User: The target is a metallopeptidase family protein from a Deltaproteobacteria bacterium.

Target sequence: MRDAVAGLPAALATGRPQDVEAVAQRIGNGICTSLRVPQVVVRVELRRPPTGRGELHGLYTPANGRGRDVIRVWMITAKRGHVVAYRTFLRTLLHEICHHLDYTYLHLRDSLHTQGFYQRESSLFHALGAGDVDSS

Starting binder: MGLEEFFSKKLLEKLVKYGVIIKKGDEYYPNFETMKEKKKNLEGLAEKLEEEVDEDDASFAIQMLFH

Predicted starting complex, target first:
């Protein structure tokens, strides 16, 4: 996981969603394997569709009948079209992973933005060494 | 733990000013009493925040607090 996180800035610099998606999927896989929960599919797209809300950076969609749970993360801000910063992308990804964990690890009925939710998100961020990646 | 690690001090101050989060001592928490009302016009909230902070920071705060 730490190796995948260290590669995220370079992947973002390519501007290619597929490069970023490969790194993001490895991060998601590592977390899910470590916590012994079902894998989540991570999709990285450039731009949110025009019919979506422009403020969304990410979205967790639980499986609907058959199939897999999916996280979508968008690389480009809706208004200016800039590639998001490394910390913004990683925190968005971890935020959606925490929704997945609320259901699959904690077995909560609803995934709410409690103090505990943000504490768990912060713990993941620091456990991955994410604060050290941007120290230069 | 508070929300302070997610947002700059300037952004935290604006989020408190607009009633989105609550400061208790040195810690910051979501303002659950106002969240349903604020969710009715997230674009308006973003526009107010963008007057003082970068638009990417404003949209990120809305993502983290409401989505």
């Amino acid at each position: 996981m730490r190796d995948a996180v260290a590669g995220l800035p370079a992947a973002l610099a390519t501007g290619r969603p597929q490069d970023v998606e490969a790194v993001a999927q490895r991060i998601g896989n590592g977390i899910c394997t470590s916590l012994r929960v079902p894998q989540v599919v991570v999709r990285v797209e450039l731009r949110r569709p025009p019919t979506g809300r422009g403020e969304l950076h990410g979205l967790y969609t639980p499986a609907n009948g058959r199939g897999r749970d999916v996280i979508r993360v968008w690389m480009i801000t809706a208004k200016r079209g800039h590639v998001v910063a490394y910390r913004t992308f990683l925190r968005t990804l971890l935020h959606e992973i925490c929704h997945h964990l609320d259901y699959t690890y904690l077995h909560l009925r609803d995934s709410l933005h409690t103090q505990g939710f943000y504490q768990r998100e912060s713990s993941l961020f620091h456990a991955l060494g994410a604060g050290d990646v941007d120290s230069s | 733990m508070g929300l302070e690690e997610f947002f700059s001090k300037k952004l935290l101050e604006k989020l408190v000013k607009y009633g989105v989060i609550i400061k208790k001592g040195d810690e910051y928490y979501p303002n659950f009493e106002t969240m349903k009302e604020k969710k009715k016009n997230l674009e308006g909230l973003a526009e107010k925040l963008e007057e003082e902070v970068d638009e990417d920071d404003a949209s990120f705060a809305i993502q983290m607090l409401f989505h």

All structures and binding outcomes here are predictions from a modeled interface, not measurements. How does the binder mutation M64→W fare?

Advisor: M64→W is predicted to bind far worse. In the binder's fourth helix, M64 rests against target H95, and its backbone hydrogen-bonds to target Y118. With tryptophan the binder cannot be placed reliably, which suggests too little room for the rigid double ring. The parent sequence keeps methionine.

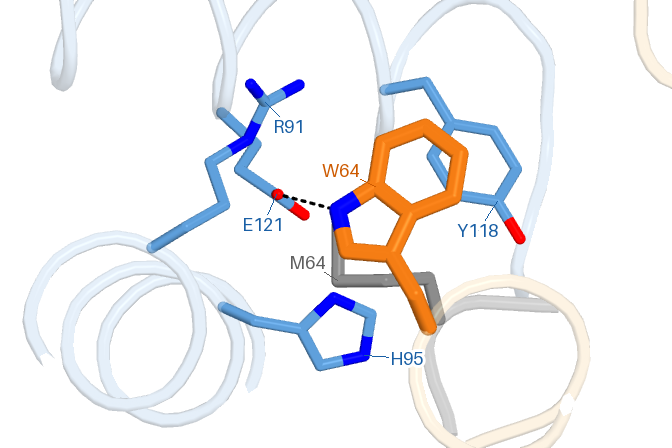
M64→W is shown near target R91, H95, Y118 and E121, with the old side chain gray, the new one orange and target residues blue. Each close-up shows one of several predicted models, with close polar atoms joined by dashes; the description keeps to bonds found in a majority of the models.

User: What about Y29→A?

Advisor: It ranks about level with the parent sequence and is not adopted. Alanine in the second strand still touches target Q115, as tyrosine does, and binder E27 gains a hydrogen bond to that residue. The aromatic ring appears dispensable.

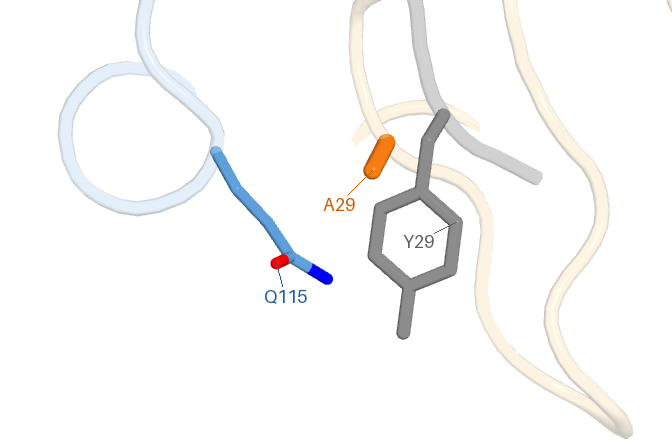
Y29→A is drawn with target Q115.

User: And H67→L?

Advisor: This mutant is inferior by the score, so histidine stays. The binder's terminal residue keeps its backbone hydrogen bond to target H99 but loses contact with target L56. The binder also shifts, and its E5 loses a salt bridge to target R91, so the cost may extend beyond the terminus.

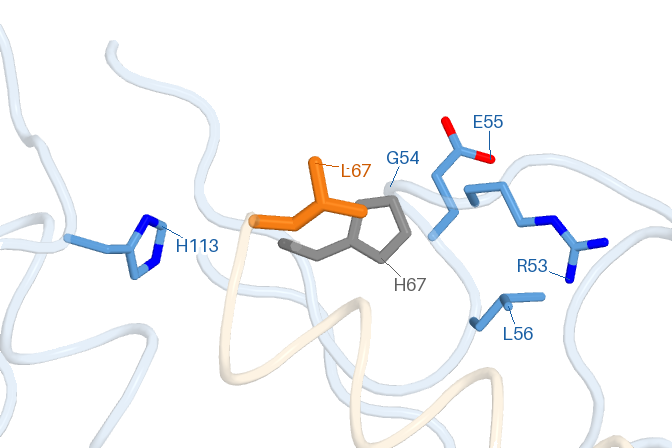
H67→L appears with target E55, L56 and H113.

User: What happens with P30→I + E55→K + Q63→R?

Advisor: The calculation strongly disfavors this mutant, which is dropped. In the parent sequence, P30 lies against target Y118, binder E55 forms a salt bridge with target R80, and Q63 hydrogen-bonds to target E96 and the backbone of target H57 and G58. The mutant has no dependable placement. Lysine may repel R80 and arginine may overfill the glutamine site, but the effects cannot be separated.

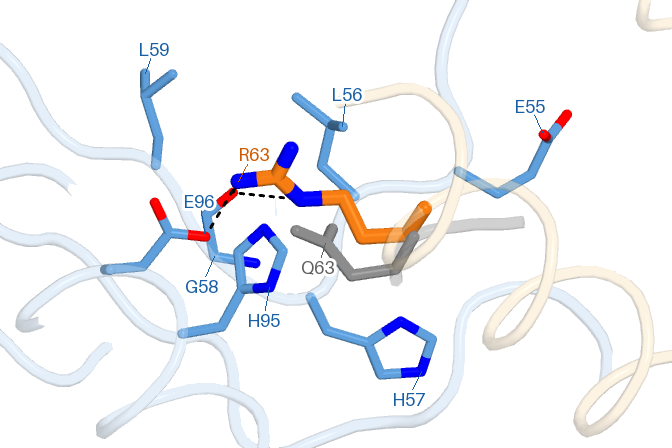
Q63→R is shown among target H57, G58, H95 and E96.

User: How does D56→E + F60→G + L65→A compare?

Advisor: It ranks far lower and is discarded. Along the fourth helix, D56 originally meets target T77, F60 covers target T88 and R91, and L65 grazes target H113 and Y118. No convincing complex emerges for the mutant. Glycine removes a large packing surface and tends to destabilize helices, making it a plausible but unproven cause.

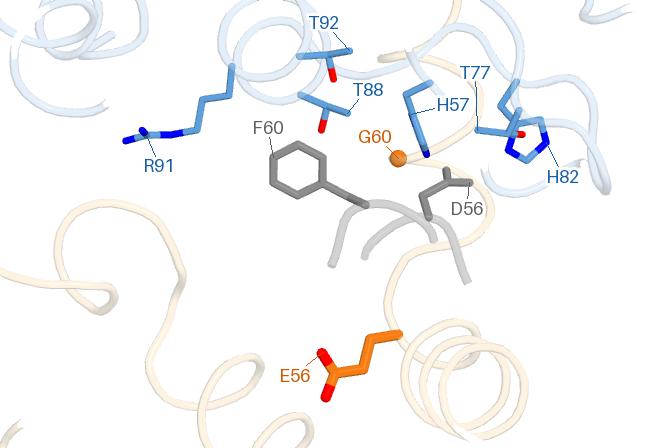
F60→G and D56→E are laid onto the earlier design's pose, with target T77, T88 and R91.

User: What does L3→V do?

Advisor: L3→V is predicted to bind better and becomes the parent sequence. Leucine in this N-terminal loop contacts target Y118, while valine contacts both Y118 and R91. Binder F6 trades target Y118 for R87 and F125, and binder D56 gains a hydrogen bond to target T77. The shorter side chain may let the loop settle differently.

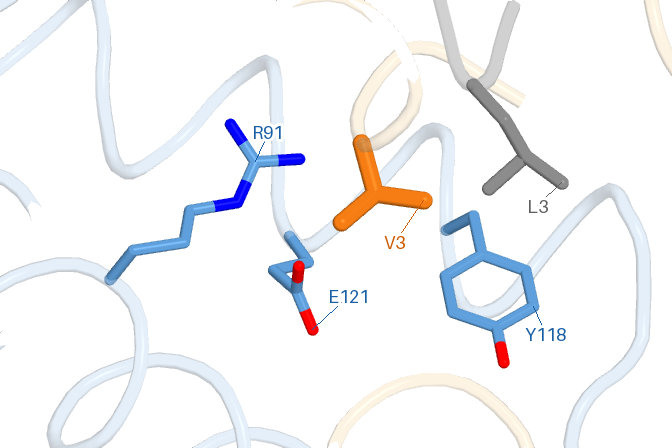
L3→V is shown with target R91, Y118 and E121, the old binder laid onto the new pose.

User: And F6→G + Y28→T + D54→S?

Advisor: The combination is predicted to be highly damaging and is not kept. None of the new residues holds a stable contact. Position 6 leaves target R87, R91 and F125, strand position 28 loses its backbone hydrogen bond to target Q115, and loop position 54 loses its salt bridge to target R80. Any of these losses could contribute.

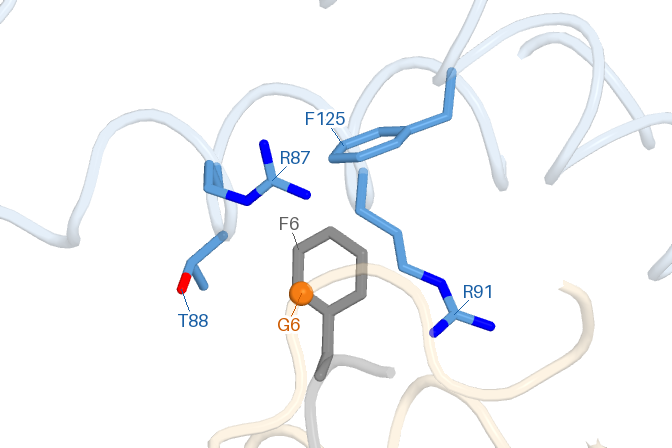
F6→G is drawn with target R87, T88, R91 and F125.

User: How about L42→K?

Advisor: It is far inferior by the score, so leucine remains. L42, in the third helix, only brushes target E55, yet the mutant has no trustworthy bound arrangement. Contacts do not explain this; the added charge may disturb the binder's own hydrophobic packing.

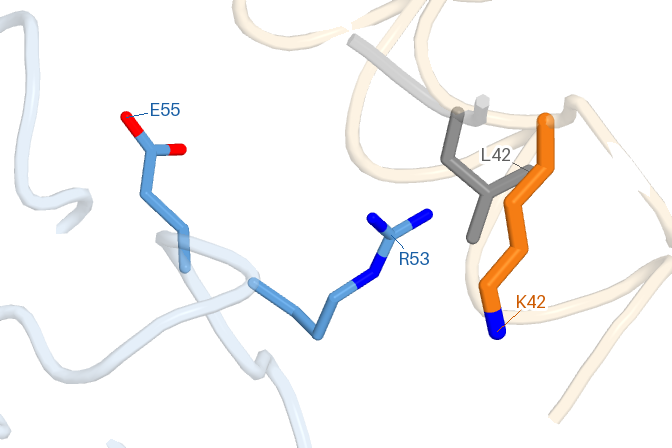
L42→K appears with target R53 and E55.

User: What is predicted for S59→W?

Advisor: This mutant ranks far lower, leaving the parent sequence unchanged. Serine in the fourth helix hydrogen-bonds to target H57, whereas tryptophan leans on target E55. Binder P30 also loses contact with target T114 and Q115, suggesting that the bulk unsettles other parts of this interface.

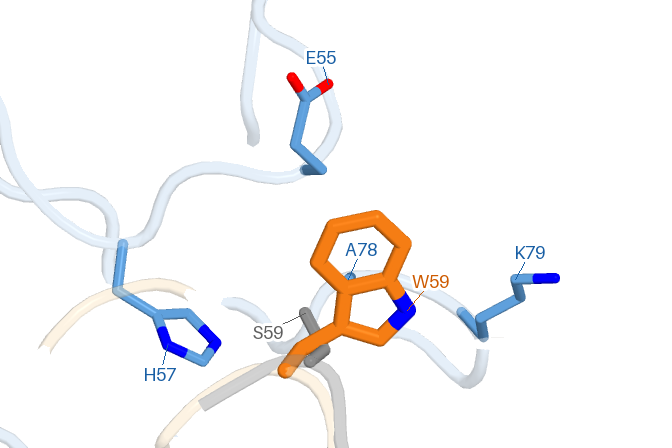
S59→W is shown with target E55, H57, A78 and K79.

User: And for M1→T?

Advisor: M1→T is predicted to bind much worse and is set aside. Methionine touches target Y118 while its backbone hydrogen-bonds to target Q115 and S122. Threonine instead sits against target Q115 and Q119, and binder Y28 loses its backbone bond to Q115. The short, branched residue may reposition the N-terminus.

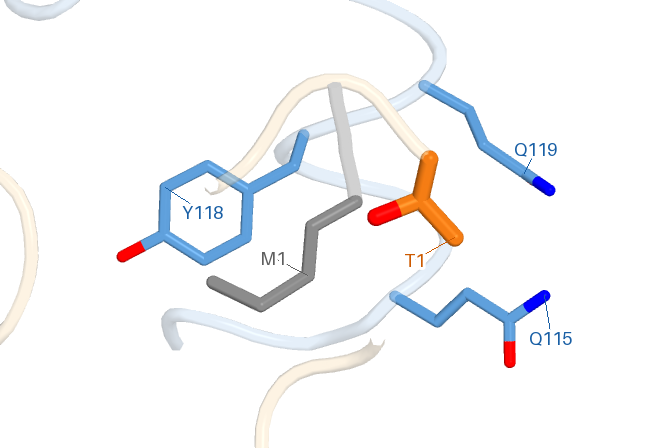
M1→T is drawn with target Q115, Y118 and Q119.

User: How does E55→Q in the binder fare?

Advisor: It is predicted to be tolerated, with no clear gain, so glutamate stays. Either residue at this fourth-helix position contacts target K79, suggesting that the negative charge is not essential.

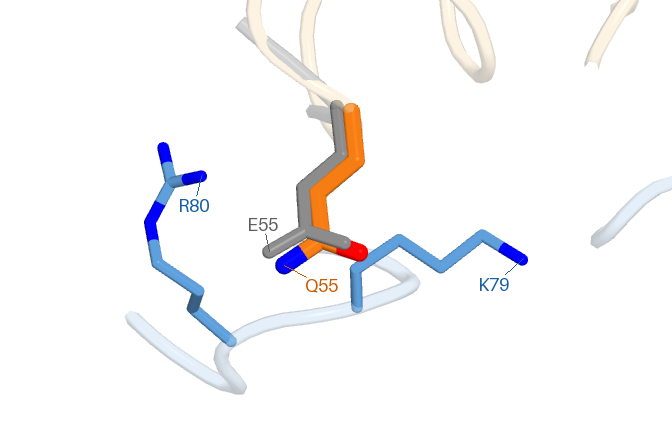
Binder E55→Q appears with target K79 and R80.

User: What about D56→E alone?

Advisor: It ranks about the same and is not carried forward. Aspartate hydrogen-bonds to target T77 and the backbone of target K79 and R80. The longer glutamate bonds instead to target T88 and the backbone of target A85, apparently an even exchange.

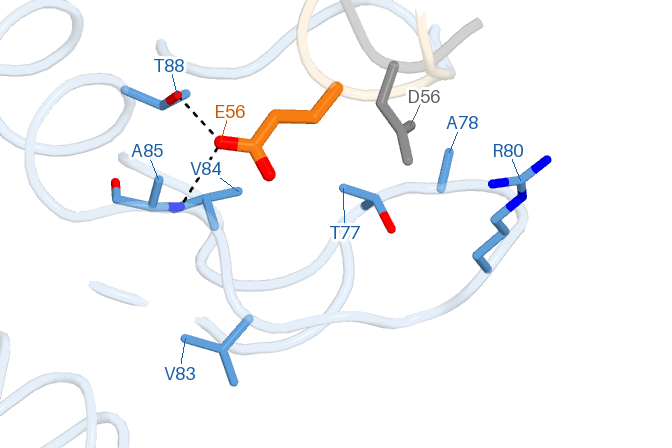
D56→E is shown with target T77, R80, V84, A85 and T88.

User: And H67→Q?

Advisor: The calculation disfavors it, and H67 is retained. Like leucine, glutamine preserves the backbone bond to target H99 but loses contact with target L56. Since a nonpolar and a polar replacement both fall short, the shape of the histidine ring may be what matters.

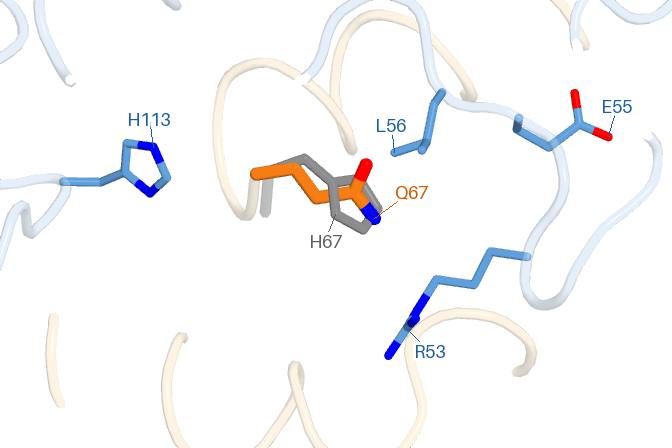
H67→Q is drawn with target R53, E55, L56 and H113.

User: What happens with F6→M + F32→Q + S59→W?

Advisor: This mutant is superior by the score and becomes the parent sequence. Flexible M6 keeps contact with target R91 and exchanges target R87 and F125 for Y118, E121 and S122. In the second helix, Q32 hydrogen-bonds to the backbone of target H113, replacing phenylalanine's packing against H113 and T114. W59 gives up serine's bond to target H57 and lies against target R53 and G54. S59→W alone ranks far lower, so its effect seems to depend on the accompanying mutations, and none can take sole credit.

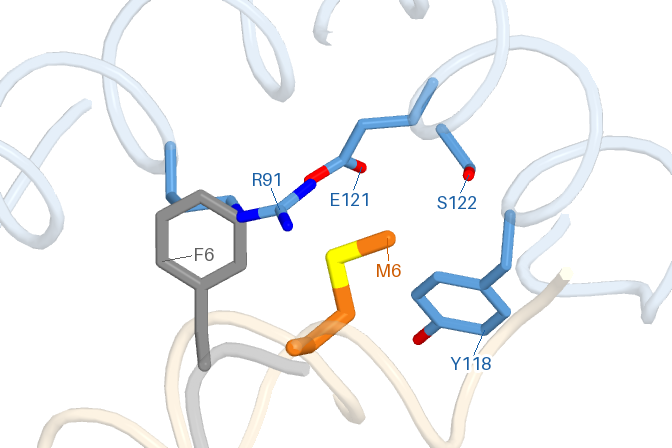
F6→M is shown with target R91, Y118, E121 and S122, the old binder laid onto the new pose.

User: How does Y29→S + P30→A + Q32→R compare?

Advisor: It is predicted to bind far worse and is rejected. All three positions disengage: 29 from target Q115, 30 from target T114, Q115 and Y118, and 32 from the backbone of target H113. The earlier tolerance of Y29→A points toward the other two mutations, without isolating either.

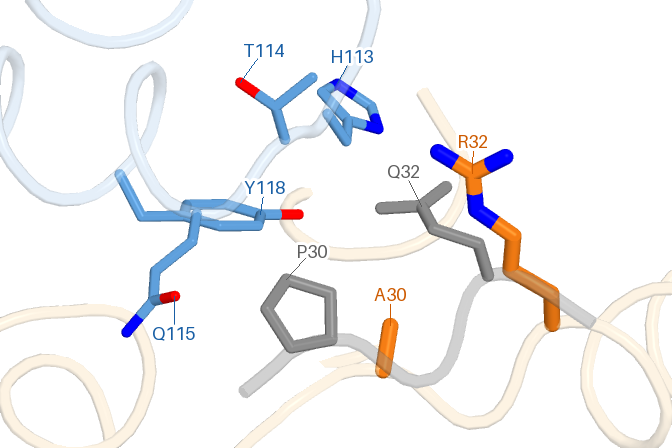
P30→A and Q32→R appear with target H113, T114, Q115 and Y118.

User: What does Q32→N do?

Advisor: Q32→N ranks lower, so glutamine stays. Asparagine still bonds to the backbone of target H113, but binder V3 loses its backbone bond to target Q115, and binder M6 leaves target E121 and S122. Keeping the bond with a shorter side chain may pull the binder out of position.

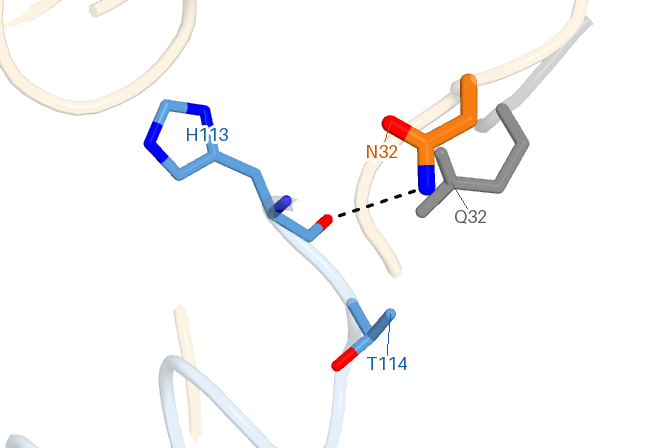
Q32→N is drawn with target H113 and T114.

User: And L45→F?

Advisor: L45→F is predicted to be advantageous and joins the parent sequence. Neither residue at this third-helix position makes a lasting target contact, but binder V3 now packs against target Q115, and binder E4 hydrogen-bonds to it. The effect is presumably indirect, perhaps through packing within the binder.

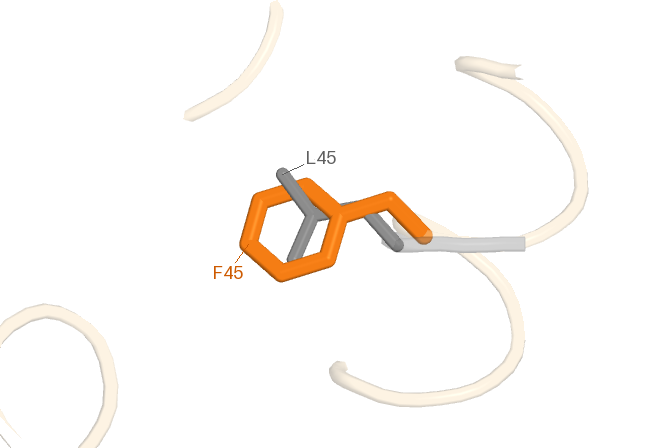
L45→F is shown with no target residue close enough to draw.

User: Which design is best overall, and what does this target want from a binder?

Advisor: The best carries L3→V + F6→M + F32→Q + L45→F + S59→W and is predicted to bind far better than the start.

Final binder: MGVEEMFSKKLLEKLVKYGVIIKKGDEYYPNQETMKEKKKNLEGFAEKLEEEVDEDDAWFAIQMLFH

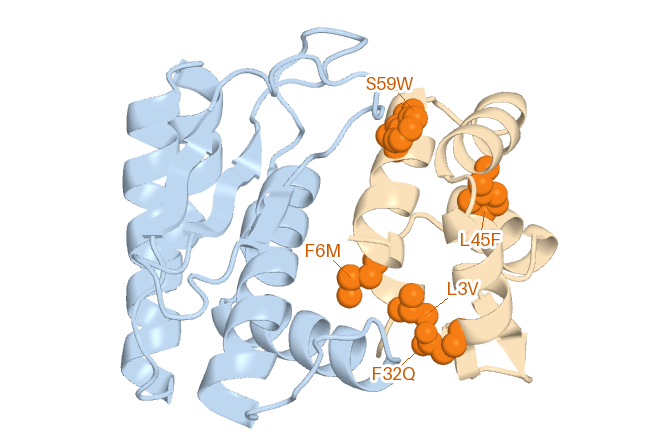
The final complex has the target in pale blue and the binder in pale orange, with side chains that differ from the start as orange spheres.

The predictions favor a fourth helix that combines packing with hydrogen bonds: aromatic F60 against target H57 and T88, flexible M64 against target R91 and H95, and the Q63 amide bonded to target E96 and the backbone of H57 and G58. On either side, binder D54 and D56 pair with target R80, and binder H67 meets target L56. Support for positions 54, 60 and 63 comes only from contacts and combined mutations.

Along target H113 to H126, they favor methionine at binder position 1, compact V3 and P30 near target Q115 and Y118, and glutamine over asparagine at binder position 32. Acidic binder E5 pairs with target R91. M6, Q32 and W59 are favored as a set, and F45 seems to help from outside the interface.

The calculations argue against tryptophan at binder position 64, lysine at 42, leucine or glutamine at 67, S59→W alone, and stripping several contacting side chains at once. Binder positions 29, 55 and 56 appear more forgiving.